A lone methionine sat on a loop of the target, a greasy side chain in a site otherwise rich in lysines. The target was HicA, the toxin of a bacterial toxin-antitoxin pair, and the binder was a nanobody. All the structures and binding outcomes I'll describe were computed, and none was measured.

Here is the target sequence: MDKRSVEKGLQKKGFVKDGGDHHYFVYFSMEGKKTPVKTKTSHGSSKYKTLGAPLIAQMARQCKLTKQEFTDLIECPLSQKKYEEQLLDQEII

And here is the starting nanobody: QVQLVESGGALVQPGGSLRLSCAASGFTSGFYNARWYRQAPGKEREWVAGMTGDDGVTSYEDSVKGRFTISRDDARNTVYLQMNSLKPEDTAVYYCNVFDEDIYWGQGTQVTVSS

I number residues straight along each chain, without an antibody numbering scheme. That methionine was the target's M30, on a loop with F28, E31 and G32. The site also took in a helix carrying K8, Q11, K12 and K13, a strand with V16 and K17, and another helix with Q80 and K81. A script chose the mutations, always applying them to the running best.

The first design combined G53D and D54S in the binder's CDR2. G53 had only grazed the target's K12, while D54 lay against K13, formed a salt bridge with it and hydrogen-bonded to the backbone of Q80. This variant showed far poorer predicted binding, and no reliable pose emerged. Moving the negative charge one position along may have broken the salt bridge, though replacing the glycine could also have hurt.

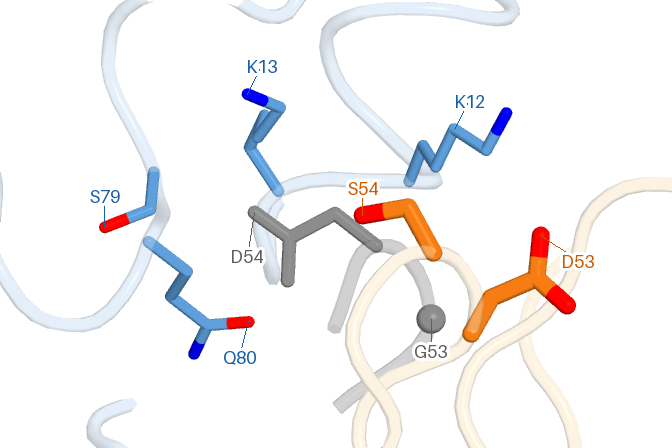
G53D and D54S are laid onto the earlier pose near K12, K13 and Q80, with old side chains gray, new ones orange and target residues blue. In every panel, a dashed line is a polar contact in that particular model; the description keeps to bonds found in a majority of the models.

Next came N33K in CDR1 with F99L in CDR3. N33 had hydrogen-bonded to the target's Q80, and F99 had no consistent contact. Here's what the pair did to this binder: it sharply lowered predicted affinity, leaving the placement uncertain. A lysine might have lost that bond and been repelled by the target's own lysines, but I couldn't separate its effect from the leucine's.

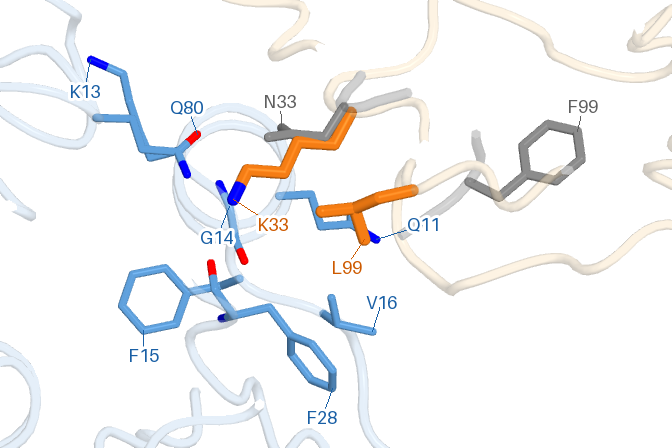
N33K and F99L are overlaid on the earlier pose, with target residues including Q11, V16 and Q80.

D54W then exchanged the aspartate that held the target's K13 and Q80 for a tryptophan. I'd call it a heavy loser for predicted binding. There was no dependable pose to inspect, but a bulky, neutral ring could not have kept the salt bridge.

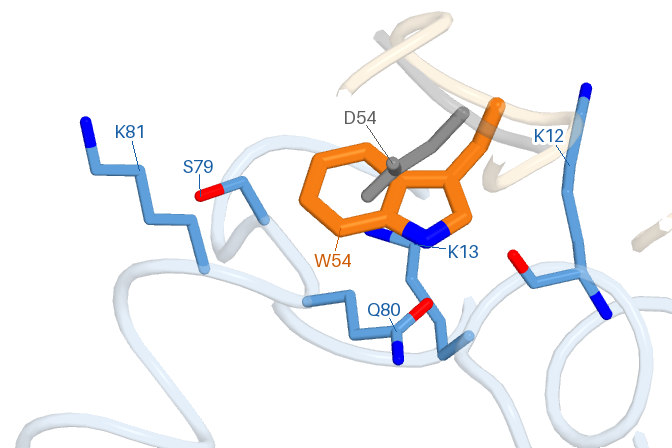
D54W is set into the earlier pose beside the target's K12, K13 and Q80.

Another design paired T52N with D54E. T52 had rested against the target's M30 and Q80, close to where D54 met K13. The variant showed much weaker modelled binding, with no settled pose. Glutamate kept the charge, so perhaps its extra length spoiled the geometry, or perhaps the more polar asparagine suited the methionine poorly.

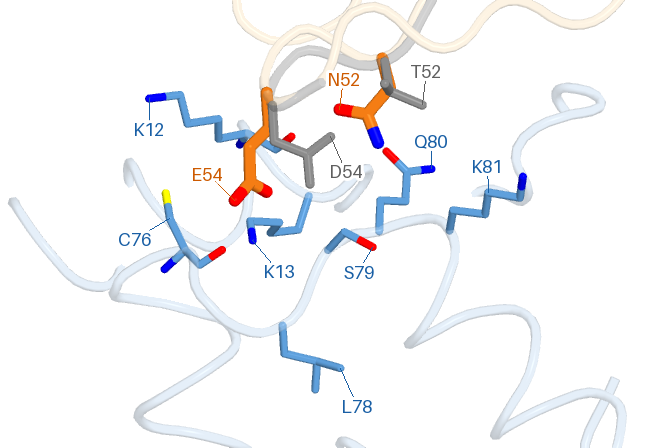
T52N and D54E are laid onto the earlier pose near the target's K13, S79 and Q80.

D54N turned the partner of the target's K13 into an amide of nearly the same shape. Here's what that did: it cut predicted affinity drastically, and the binder could no longer be placed with confidence. Because size hardly changed, this was the cleanest evidence that the negative charge mattered.

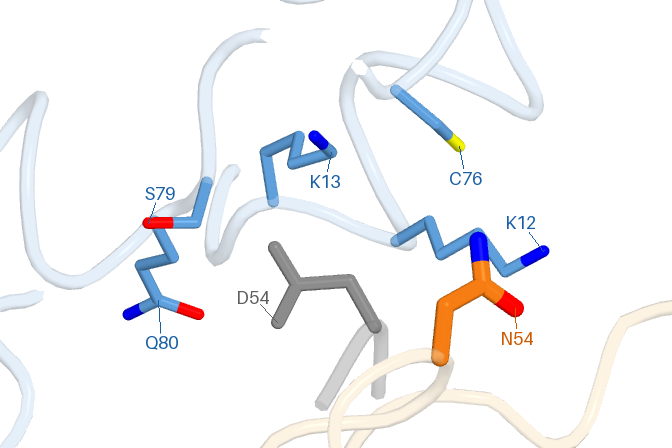
D54N is overlaid on the earlier pose, with the target's K12, K13 and Q80.

Y32N and T52L followed together. The ring of Y32, in CDR1, had lain along the target's Q11 and K12, and T52 had touched M30 and Q80. I'd call this pair a major loser in the predictions, and it gave no trustworthy pose. Asparagine offered much less surface than the ring, while leucine may have crowded the threonine's spot. Either could have been responsible.

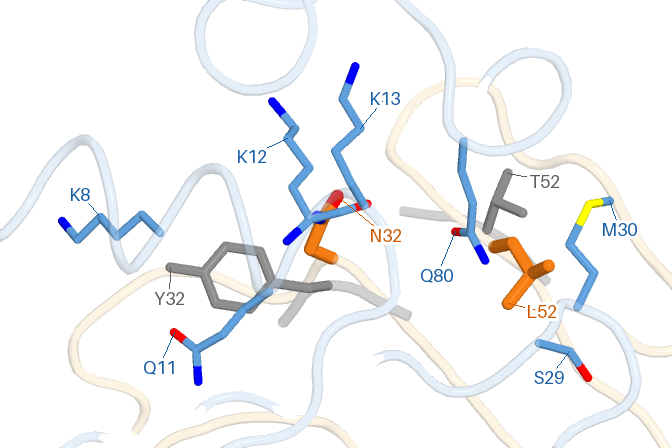
Y32N and T52L appear on the earlier pose near the target's Q11, K12, M30 and Q80.

The next design carried R35F and E101N. R35 had brushed the target's G14, V16 and F28, and E101, in CDR3, had leaned on K17. This variant showed far poorer computed binding and no clear placement. It gave up both a flexible hydrogen-bond donor and an acid beside a lysine, and I couldn't say which cost more.

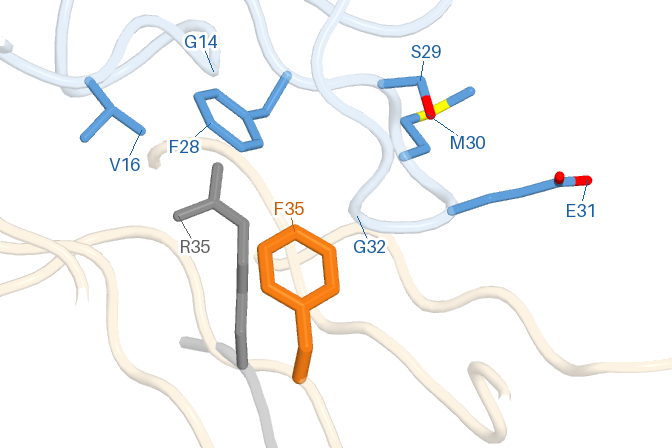
R35F is shown with target residues including V16, F28, M30 and E31.

Then came Y32F with F99V. Y32 had covered the target's Q11 and K12, whereas F99 had no steady partner. Here's what these mutations did: they raised predicted affinity, making this the running best. F32 kept both contacts, and V99 just reached the target's V16. Elsewhere, the binder's D54 gained contact with K12 and its I103 with V16, while T52 lost Q80. The tyrosine hydroxyl appeared dispensable, and a smaller residue at 99 may have let CDR3 settle closer, but neither mutation was tested alone.

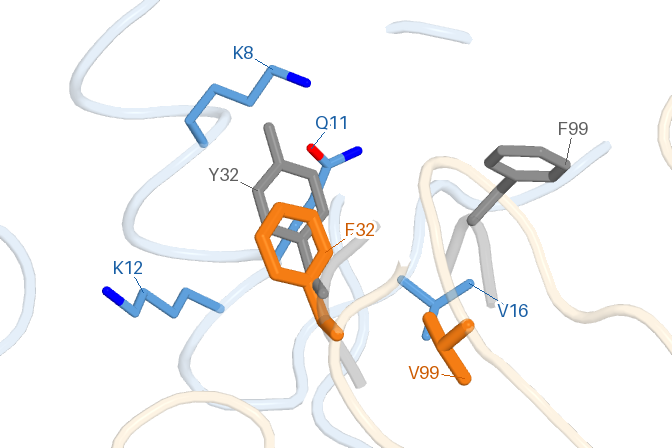
Y32F and F99V are shown with the target's K8, Q11, K12 and V16.

On that new background came T52S and I103L. T52 had been touching the target's M30, and I103 had nestled against V16 and F28. I'd call the combination a big loser for expected binding, with no credible pose. Both changes looked conservative, yet one removed a methyl group and the other moved a branch, so either might have loosened a close hydrophobic fit.

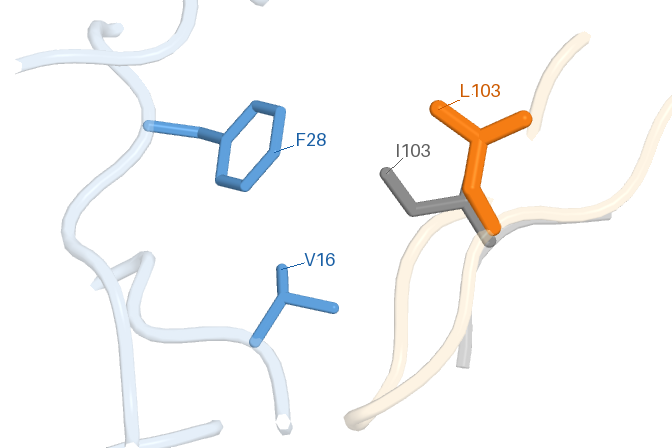
I103L is laid onto the earlier pose beside the target's V16 and F28.

G53M put a long side chain where the binder's glycine had skimmed the target's K12. The G53M variant showed much poorer predicted binding, and its position on the target was unresolved. As with the earlier aspartate here, there may have been too little room, or the loop may have needed a backbone shape that favors glycine.

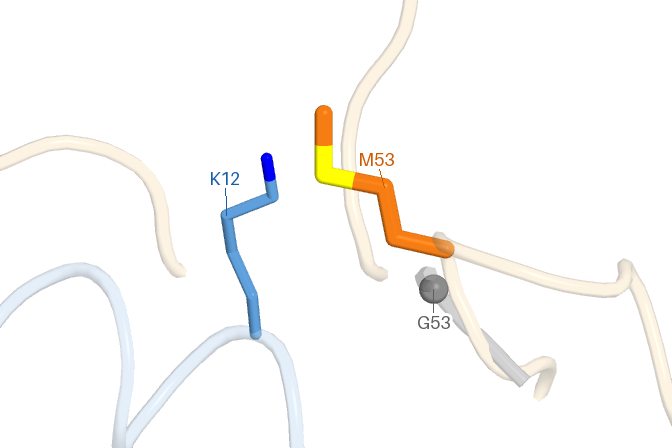
G53M is shown next to the target's K12.

D100K reversed a charge in CDR3. In the starting design, D100 had touched the target's Q11 and made a backbone hydrogen bond with K17, but by now it only grazed Q11. Here's what D100K did: it raised modelled affinity and became the running best. The lysine also just grazed Q11, so the contacts didn't explain the gain.

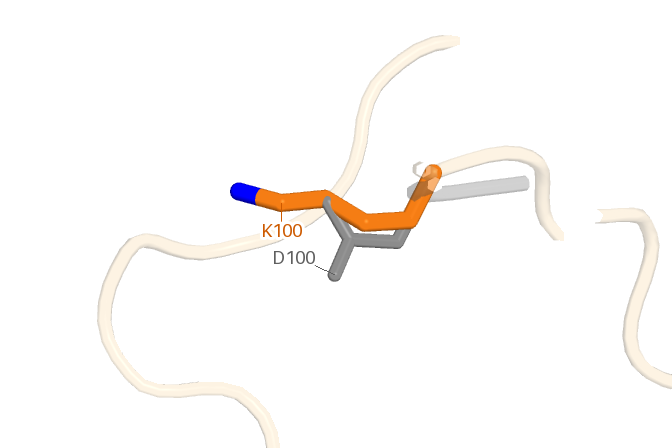
D100K is shown with no target residue close enough to be drawn.

D102R made a similar reversal nearby. D102 had only slight contact with the target's V16, and in the starting design it had sat near the like-charged D18. I'd call D102R a severe loser for predicted binding, and no firm pose remained. Another positive charge near the target's K17 may have been unwelcome, though that was only a guess.

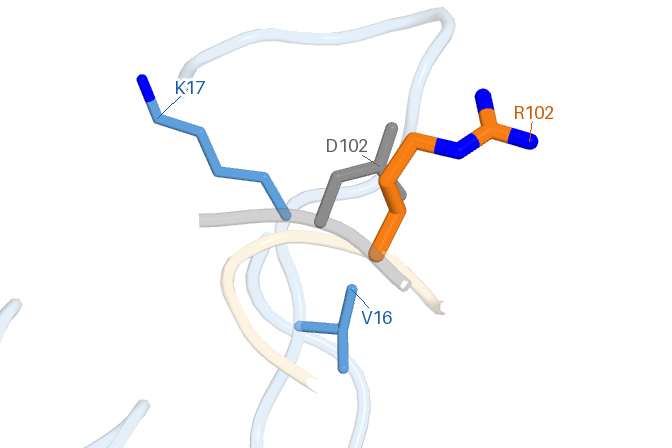
D102R is overlaid on the earlier pose near the target's V16 and K17.

F32Q replaced the ring that now spanned the target's K8, Q11 and K12. This variant showed far weaker computed binding, without a convincing pose. Lysine and glutamine have hydrocarbon stems that a flat ring can lie against, and a flexible amide probably covered them poorly. That also fitted the earlier result with asparagine here.

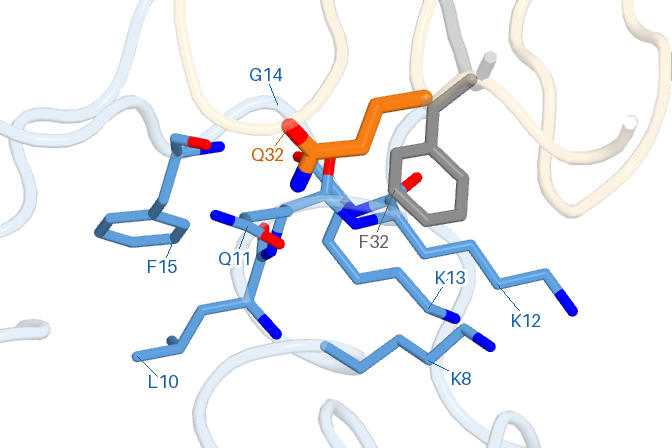
F32Q is set into the earlier pose along the target's K8, Q11 and K12.

V57T changed a CDR2 valine that had lightly touched the target's M30 and K81. Here's what it did: it raised predicted affinity, and this design became the running best. T57 made fuller contact with K81. Threonine kept valine's branched shape while adding a hydroxyl, which plausibly suited a lysine's surroundings, although no hydrogen bond appeared.

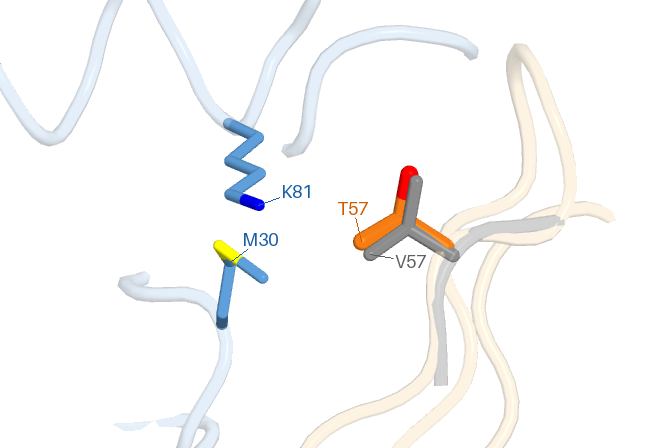
V57T is shown with the target's M30 and K81.

Next, G53A was combined with D102R. The glycine had been just within reach of the target's K12, and the aspartate of V16. I'd call the pair a loser for modelled binding. A53 pressed against K12 and R102 still only brushed V16, but the binder's F32 lost K8 and its N33 lost the hydrogen bond to Q80. The added methyl may have nudged the binder aside. The drop was milder than with D102R alone, but the background had changed too, so I couldn't credit the alanine.

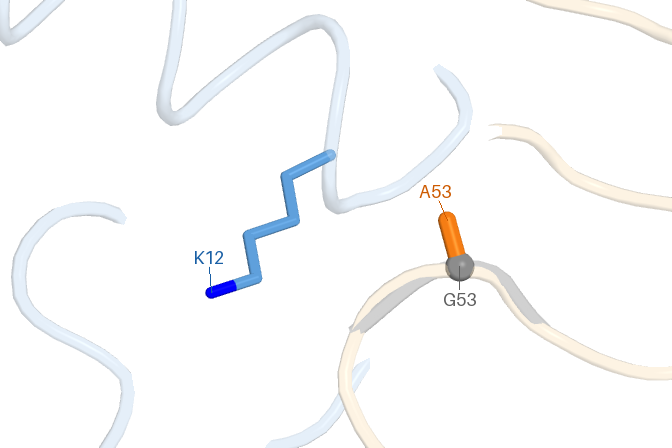
G53A is shown beside the target's K12.

E101D shortened an acid that had faint contacts with the target's Q11, V16 and K17. The E101D variant showed poorer predicted binding. D101 retained only the light touch on Q11, while the binder's F32 lost K8 and Q11, and D54 lost a backbone hydrogen bond with K12. With charge unchanged, I inferred that glutamate's reach helped keep the binder seated.

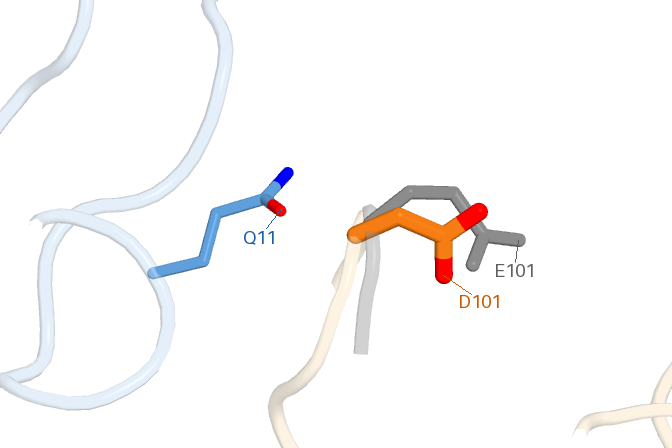
E101D is shown near the target's Q11.

I103H put a polar ring where isoleucine had met the target's V16 and F28. Here's what I103H did: it lowered expected affinity. Histidine kept both contacts, but the binder's F32 lost K8. It probably matched this greasy patch less well in shape and polarity.

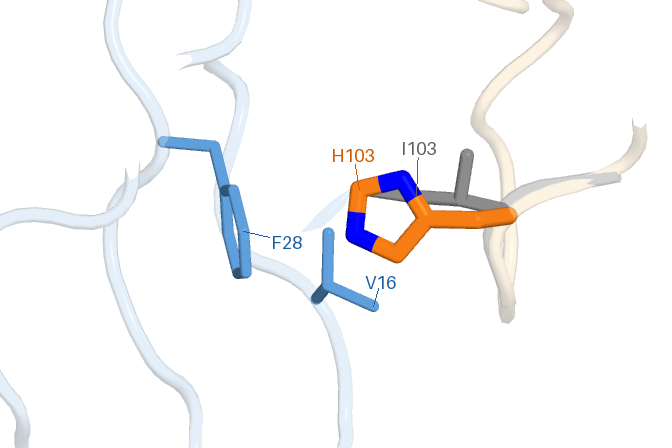
I103H is shown against the target's V16 and F28.

T57I and I103L came together, at positions that had rested on the target's K81 and on its V16 and F28, respectively. I'd call this design a large loser for predicted binding. I57 hardly reached K81, and L103 kept F28 but lost V16, which the binder's V99 now contacted more fully. Both designs containing I103L fared very poorly, suggesting that isoleucine's shape mattered, though each carried a second mutation.

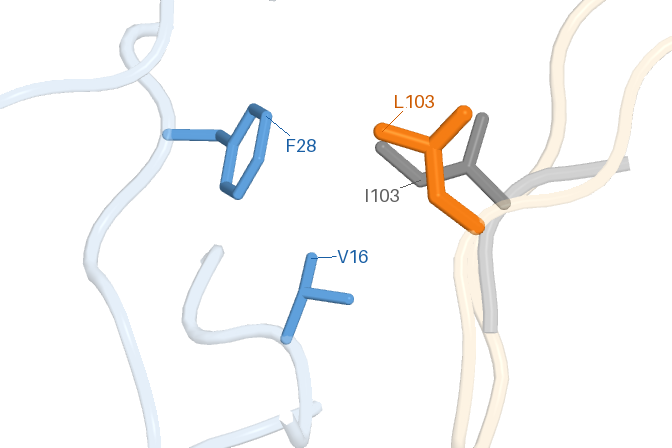
I103L is shown with the target's V16 and F28.

The best design overall was therefore the one carrying Y32F, F99V, D100K and V57T. Its predicted binding was far better than that of the starting nanobody, although the modelled interface was only moderately confident.

Here is its sequence: QVQLVESGGALVQPGGSLRLSCAASGFTSGFFNARWYRQAPGKEREWVAGMTGDDGTTSYEDSVKGRFTISRDDARNTVYLQMNSLKPEDTAVYYCNVVKEDIYWGQGTQVTVSS

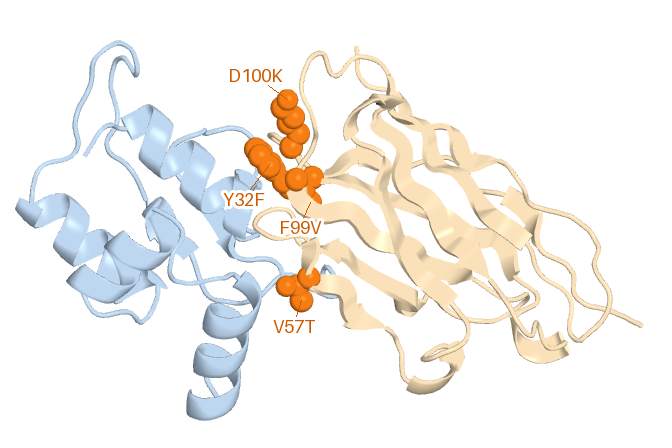
The final complex is shown with the target pale blue, the binder pale orange and the side chains that differ from the start as orange spheres.

So what did this target want from a binder? Above all, the predictions favored aspartate at binder position 54, forming a salt bridge with the target's K13 and hydrogen bonds to the backbone at K12 and Q80. They favored an aromatic ring at 32, across the target's K8, Q11 and K12, and isoleucine at 103, against V16 and F28. Small, branched threonines suited 52, against M30 and Q80, and 57, against K81. In the final model, the binder's N33 hydrogen-bonded to Q80, while R35 and the framework's Y37 bonded to the backbone of the methionine loop and W47 lay against its E31, though none of these four was tested alone.

The predictions also favored keeping glycine at 53, glutamate at 101 and aspartate at 102, and the best design had valine at 99 and lysine at 100. They argued against removing the charge at 54, adding bulk at 53, or placing polar side chains at 32 and 103. Charge had to be judged position by position, since a positive residue improved predicted binding at 100 and greatly weakened it at 102.